# Mutating a nanobody against a DNA-binding protein

The target is a DNA-binding protein with this sequence: MSHPVDAAATASGPDKQYAEALAAGQFRIQLCHDCNRHVFYPRNICPHCGGDALTWTAPAGTGTVYSTSVVRRKPEAGGDYNVALIDLDEGVRMMSRVEGIAPKDVRIGMRVRARVAAAKRDAASEAKNQAEDPSEPALVVFDPVEG

The starting nanobody, numbered sequentially along its chain, is: QVQLVESGGGVVQPGRSLRLSCAASGFLFAYYSFGWYRQAPGKQRELVASIFNIGPAPNYADSVKGRFTISRDNSKNTMYLQMNSLKPEDTAVYYCAKIEYGPEDEYYDYWGQGTQVTVSS

All structures and effects described here are computed predictions, and none has been confirmed by experiment.

## p.Tyr101Phe + p.Gly102Asp

The CDR3 mutant p.Tyr101Phe + p.Gly102Asp is predicted to weaken binding, so the starting nanobody remains the baseline. There, Tyr101 rests on target Leu85 and Met95, while the backbones of residues 101 and 102 hydrogen-bond to target Tyr41 and Arg93, respectively. The mutant drops a hydroxyl and adds a charge, but it cannot be placed reliably on the target, leaving the cause open.

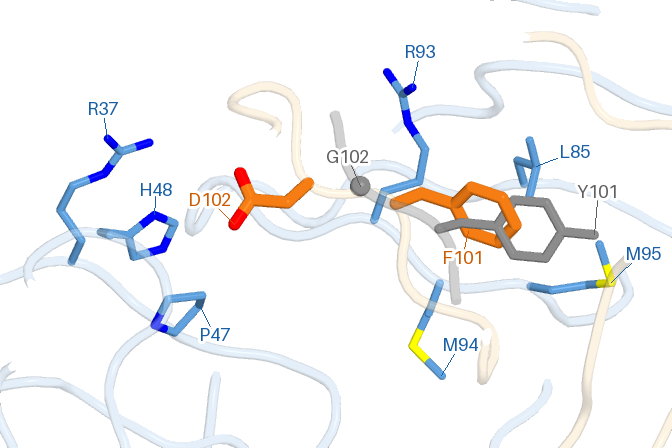
The p.Tyr101Phe + p.Gly102Asp sites, with old side chains in gray, new ones in orange, and target residues including Leu85, Arg93 and Met95 in blue. These views use one predicted model apiece and draw its polar contacts as dashes; the text counts only contacts that most of the models share.

## p.Phe34Trp + p.Glu100Asp + p.Tyr101Phe

The calculation disfavors p.Phe34Trp + p.Glu100Asp + p.Tyr101Phe. In the baseline, Phe34 of CDR1 makes no lasting target contact, whereas Glu100 lies against target Tyr41 and forms a salt bridge with target Arg43. The shorter aspartate may reach these partners less well, though the mutant's position is uncertain.

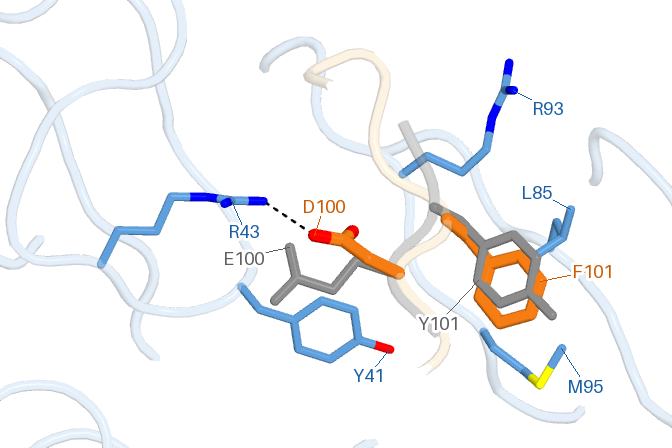
The p.Glu100Asp + p.Tyr101Phe sites with target Tyr41, Arg43, Leu85 and Met95.

## p.Tyr32Leu + p.Tyr101Lys

Replacing two tyrosines, p.Tyr32Leu + p.Tyr101Lys is expected to reduce affinity. Tyr32 of CDR1 touches target Tyr41 and hydrogen-bonds to target Asp15, a bond that a leucine side chain cannot make. Lysine at 101 would bring charge to the nonpolar target pair Leu85 and Met95. Either could matter, but no dependable binding mode emerges.

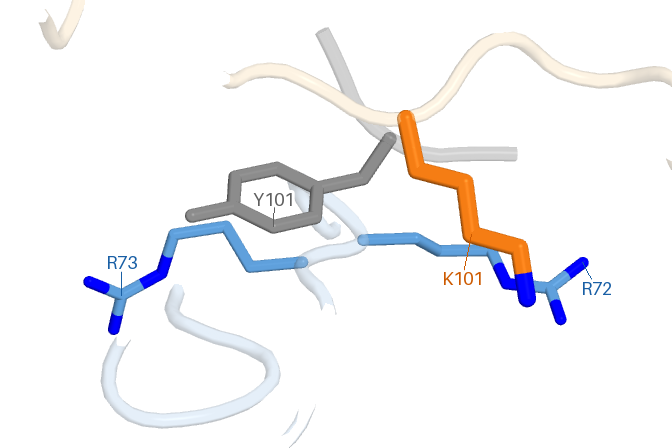
The p.Tyr101Lys site with target Arg72 and Arg73, the old binder superimposed on the new pose.

## p.Gly26Phe + p.Ile54Gln + p.Glu100Tyr

With one mutation in each CDR, p.Gly26Phe + p.Ile54Gln + p.Glu100Tyr is predicted to diminish binding. The baseline's Gly26 backbone bonds to target Thr10, and its Ile54 sits against target Val83, Met95 and Ser96. The mutant's placement is doubtful; plausible costs are a polar amide on that largely hydrophobic patch and the loss of the Glu100 salt bridge.

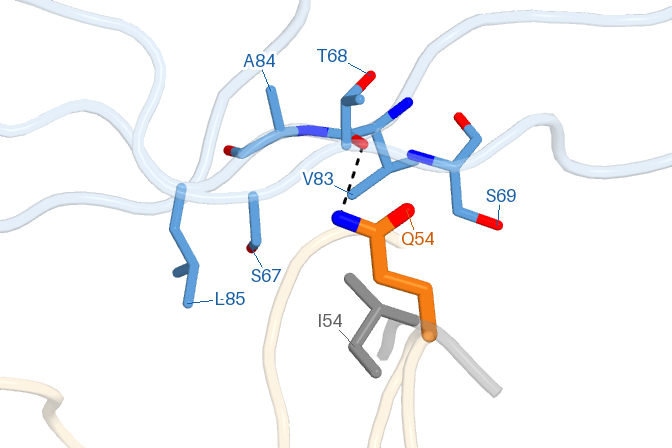
The p.Ile54Gln site with target Ser69, Val83 and Leu85, the old binder superimposed on the new pose.

## p.Gly26Trp + p.Gly55Tyr + p.Gly102Trp

The mutant p.Gly26Trp + p.Gly55Tyr + p.Gly102Trp is disfavored by the calculation. Binder glycines 26 and 102 bond to the target through their backbones, and Gly55 of CDR2 grazes target Tyr81. Three large rings may crowd the interface or restrict the loops, although the modelled complex is too uncertain to show this.

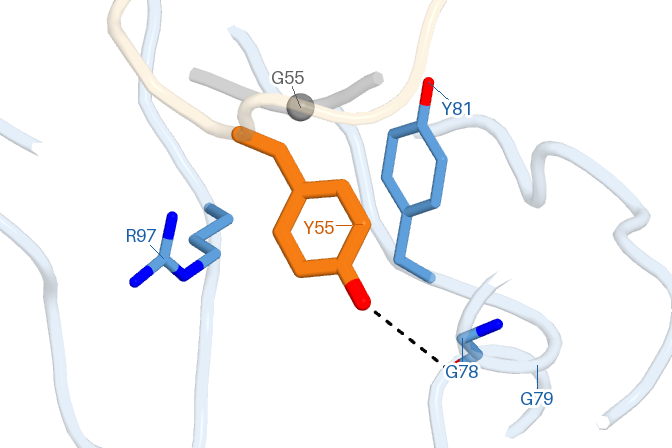
The p.Gly55Tyr site with target Tyr81 and Arg97.

## p.Tyr31Arg + p.Pro103Tyr

Binding is predicted to weaken with p.Tyr31Arg + p.Pro103Tyr, which finds no convincing orientation. In the baseline, Tyr31 of CDR1 nestles among target Tyr18, Ala19, Leu22 and Pro137, and Pro103 of CDR3 meets target Val92 and Arg93. A charged arginine probably suits the hydrophobic site at 31 poorly, but its effect cannot be separated from that of Tyr103.

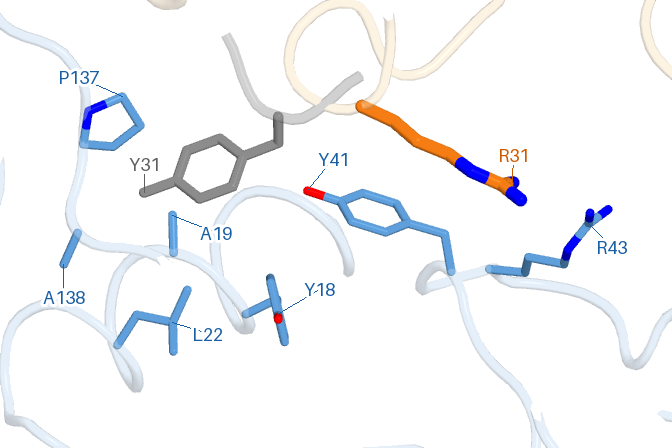
The p.Tyr31Arg site with target Tyr18, Ala19, Leu22 and Pro137.

## p.Asn53Phe + p.Tyr101Phe + p.Pro103Ile

The combination p.Asn53Phe + p.Tyr101Phe + p.Pro103Ile is expected to enhance affinity and becomes the baseline. In CDR2, Phe53 presses against target Met95, which asparagine only brushes. In CDR3, Phe101 keeps the tyrosine's contacts, so the hydroxyl appears dispensable. Ile103 loses proline's backbone bond to target Arg93 but extends its packing to target Asp87 and Gly91. Greater nonpolar coverage may outweigh a few contacts lost elsewhere, including that of binder Phe52 with target Val83.

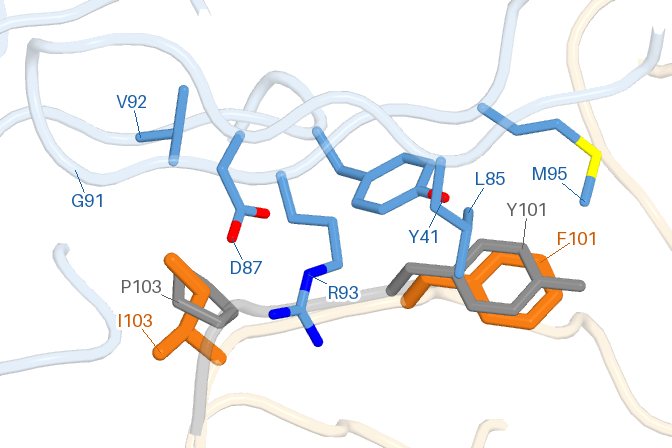
The p.Tyr101Phe + p.Pro103Ile sites with target Leu85, Asp87, Val92, Arg93 and Met95.

## p.Phe34Met + p.Pro56Asp

The pair p.Phe34Met + p.Pro56Asp is predicted to boost binding greatly, and both mutations are carried forward. Neither new residue steadily touches the target, and CDR2 gives up the contact that Pro56 makes with target Val83. However, binder Phe52 regains that valine, and the backbone of binder Glu106 bonds to target Arg43. The loops may settle differently; direct contacts do not explain so large a gain.

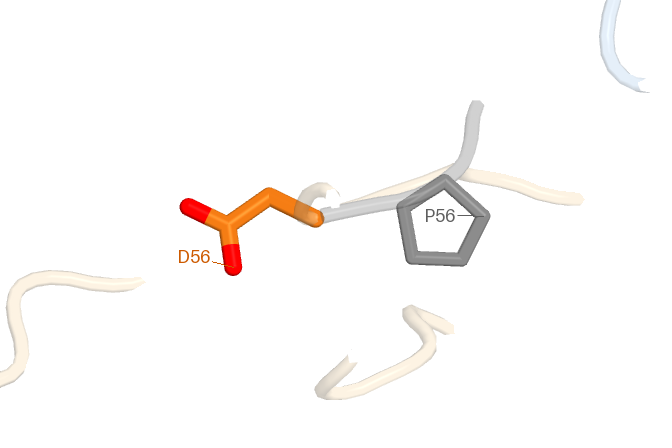
The p.Pro56Asp site, with the old binder superimposed on the new pose and no target residue near enough to draw.

## p.Gly26Asp + p.Phe27Tyr + p.Phe52Arg

The calculation strongly disfavors p.Gly26Asp + p.Phe27Tyr + p.Phe52Arg. In the baseline, the Gly26 backbone bonds to target Thr10 and Ser12, Phe27 is peripheral, and Phe52 covers target Val83 and Met95. Burying arginine there is likely to be costly, though the mutant yields no trustworthy complex to inspect.

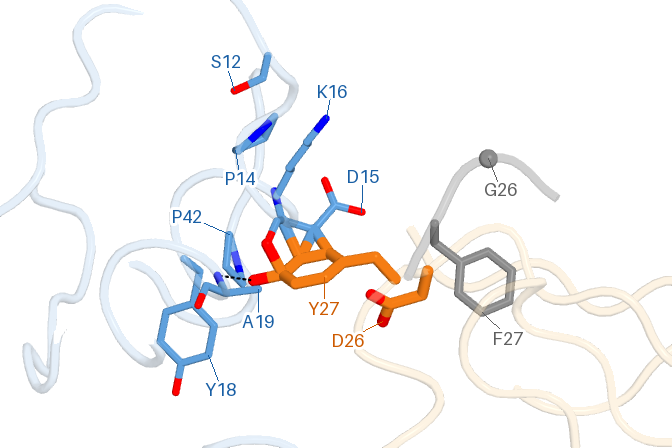
The p.Gly26Asp + p.Phe27Tyr sites with target Ser12, Pro14, Asp15 and Lys16.

## p.Ala30Arg + p.Glu106Asp + p.Tyr108Asn

Together, p.Ala30Arg + p.Glu106Asp + p.Tyr108Asn are predicted to strengthen binding, giving a new baseline. Arg30 of CDR1 lies against target Pro137, which alanine scarcely reaches. In CDR3, Asp106 retains contact with target His48, while both it and Asn108 loosen ties to target Arg43. Binder Tyr31 and Ile54 also pick up target Leu139 and Tyr81, respectively, so a closer fit of CDR1 and CDR2 may underlie the gain.

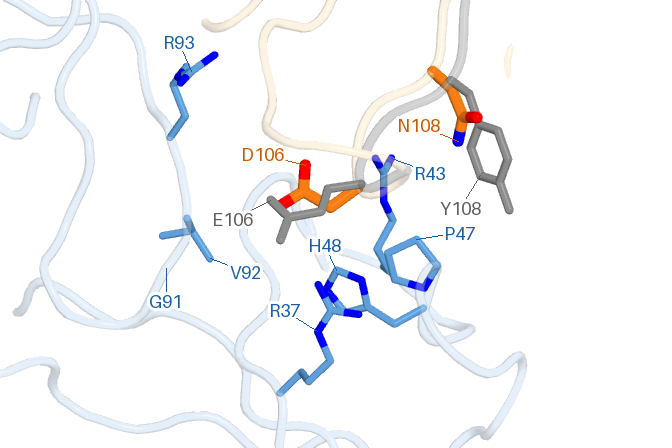
The p.Glu106Asp + p.Tyr108Asn sites with target Arg43, His48 and Arg93.

## p.Leu28Asp + p.Glu104Tyr

The mutant p.Leu28Asp + p.Glu104Tyr is expected to reduce affinity sharply. Leu28 of CDR1 rests on target Asp15, and Glu104 of CDR3 forms a salt bridge with target Arg37. Although the new arrangement is unresolved, electrostatics offers an explanation: one mutation would bring like charges together, and the other removes an ion pair.

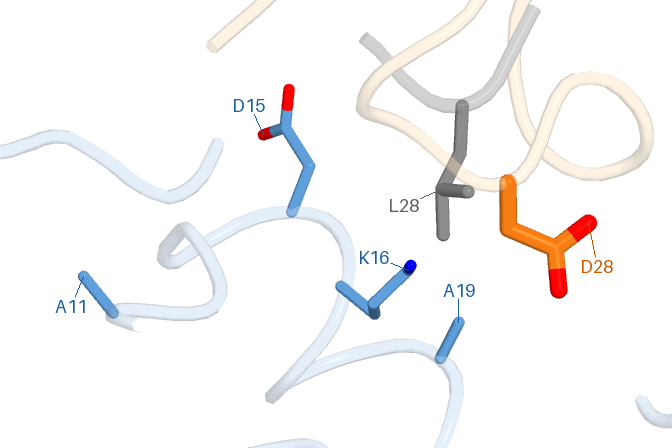
The p.Leu28Asp site with target Ala11, Asp15, Lys16 and Ala19.

## p.Gly26Asn + p.Asp105Asn + p.Asp106Lys

Binding is predicted to diminish with p.Gly26Asn + p.Asp105Asn + p.Asp106Lys. On the binder, position 26 loses its backbone bond to target Ser12, Lys106 leaves target His48, and Asn105 merely skims target Arg43. The bond from binder Gly102 to target Arg93 also disappears. A less acidic CDR3 may be a poorer match for this arginine-rich surface.

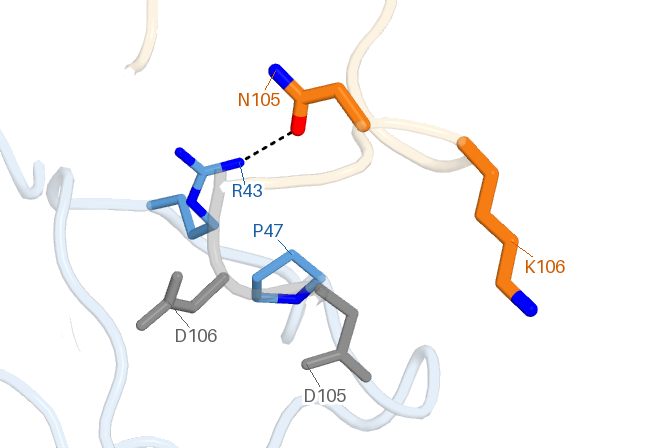
The p.Asp105Asn + p.Asp106Lys sites with target Arg43 and Pro47, the old binder superimposed on the new pose.

## p.Gly102Asp + p.Asp109Leu

The calculation favors p.Gly102Asp + p.Asp109Leu, and both CDR3 mutations join the baseline. Asp102 keeps the backbone bond to target Arg93, which now also touches binder Phe101 and forms a salt bridge with binder Asp106. Position 109 has no persistent contact before or after. Phe101 and Asp102 also occur in the disfavored first mutant, suggesting that their value depends on the surrounding sequence.

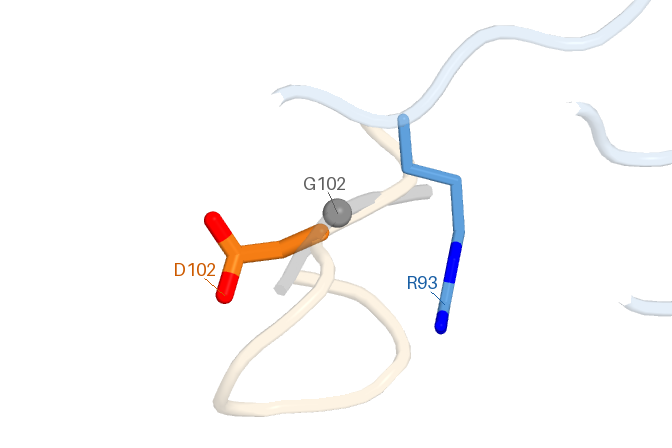
The p.Gly102Asp site with target Arg93.

## p.Glu100Val + p.Phe101Gln + p.Asp106Glu

Within CDR3, p.Glu100Val + p.Phe101Gln + p.Asp106Glu is predicted to weaken binding severely. Valine cannot form the salt bridge to target Arg43, and glutamine removes the ring lying on target Leu85, Arg93 and Met95. A longer acid at 106 may also disturb bonds to target Tyr66 and Arg93. With no credible pose, these remain inferences.

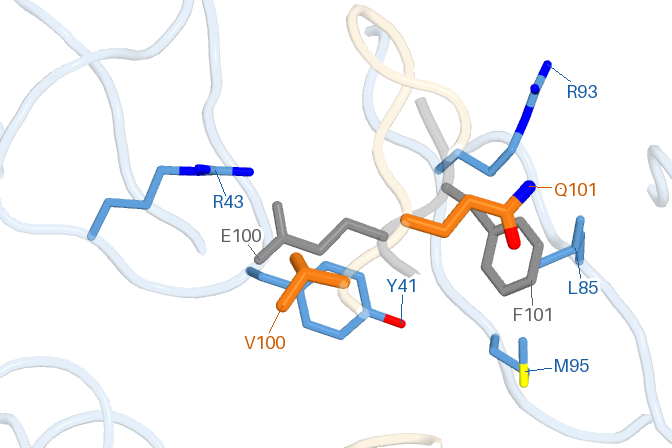
The p.Glu100Val + p.Phe101Gln sites with target Tyr41, Arg43, Leu85 and Met95.

## p.Leu28Tyr + p.Phe101Tyr + p.Ile103Tyr

Reduced affinity is expected from p.Leu28Tyr + p.Phe101Tyr + p.Ile103Tyr, so the baseline stands. On the binder, Tyr28 adds contact with target Ala19, Tyr101 preserves the existing contacts, and Tyr110 gains a hydrogen bond to target Arg43. Tyr103, however, loses the packing against target Arg93. That loss may outweigh the additions, though no mutation is tested alone.

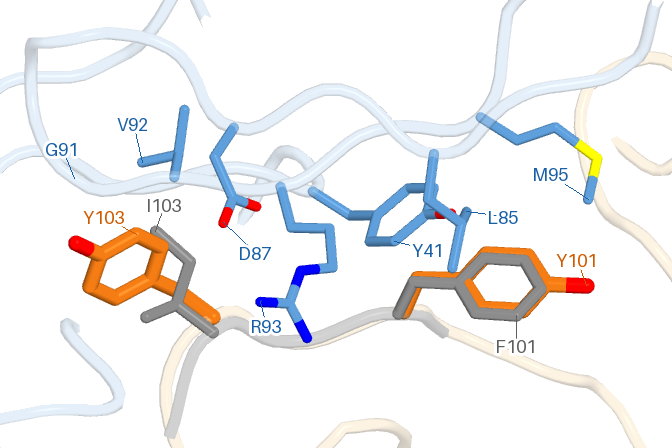
The p.Phe101Tyr + p.Ile103Tyr sites with target Leu85, Asp87, Val92 and Arg93.

## The resulting design

The best design carries p.Ala30Arg + p.Phe34Met + p.Asn53Phe + p.Pro56Asp + p.Tyr101Phe + p.Gly102Asp + p.Pro103Ile + p.Glu106Asp + p.Tyr108Asn + p.Asp109Leu. It is predicted to bind far better than the starting nanobody, and its interface is modelled with confidence.

Its sequence is: QVQLVESGGGVVQPGRSLRLSCAASGFLFRYYSMGWYRQAPGKQRELVASIFFIGDAPNYADSVKGRFTISRDNSKNTMYLQMNSLKPEDTAVYYCAKIEFDIEDDYNLYWGQGTQVTVSS

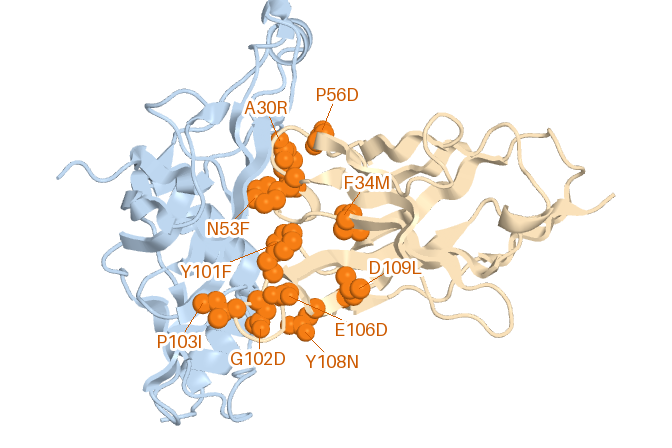
The whole final complex, with the target in pale blue, the binder in pale orange and side chains that differ from the start as orange spheres.

## What the target asks of a binder

The predictions favor a hydrophobic center, with binder Phe52, Phe53, Ile54 and Phe101 covering the patch formed by target Val83, Leu85 and Met95, and an aliphatic Ile103 beside target Val92 and Arg93. In CDR1, they favor keeping the Tyr31 ring against target Leu22 and Pro137, and Tyr32 bonded to target Asp15.

They also favor an acidic CDR3. Glu100, Glu104 and Asp106 pair with target Arg43, Arg37 and Arg93, respectively, while the backbones at 101 and 102 supply hydrogen bonds. Binder Met34 and Asp56 are favored as a pair despite lacking steady target contacts.

Disfavored combinations put charged or polar groups in place of the central hydrophobic residues, strip acids from the salt bridges, set an acid beside target Asp15, or introduce tyrosine at 103. Every mutant replacing binder Gly26 also fares worse. Because all mutations come in groups, each of these preferences is an inference from the predictions.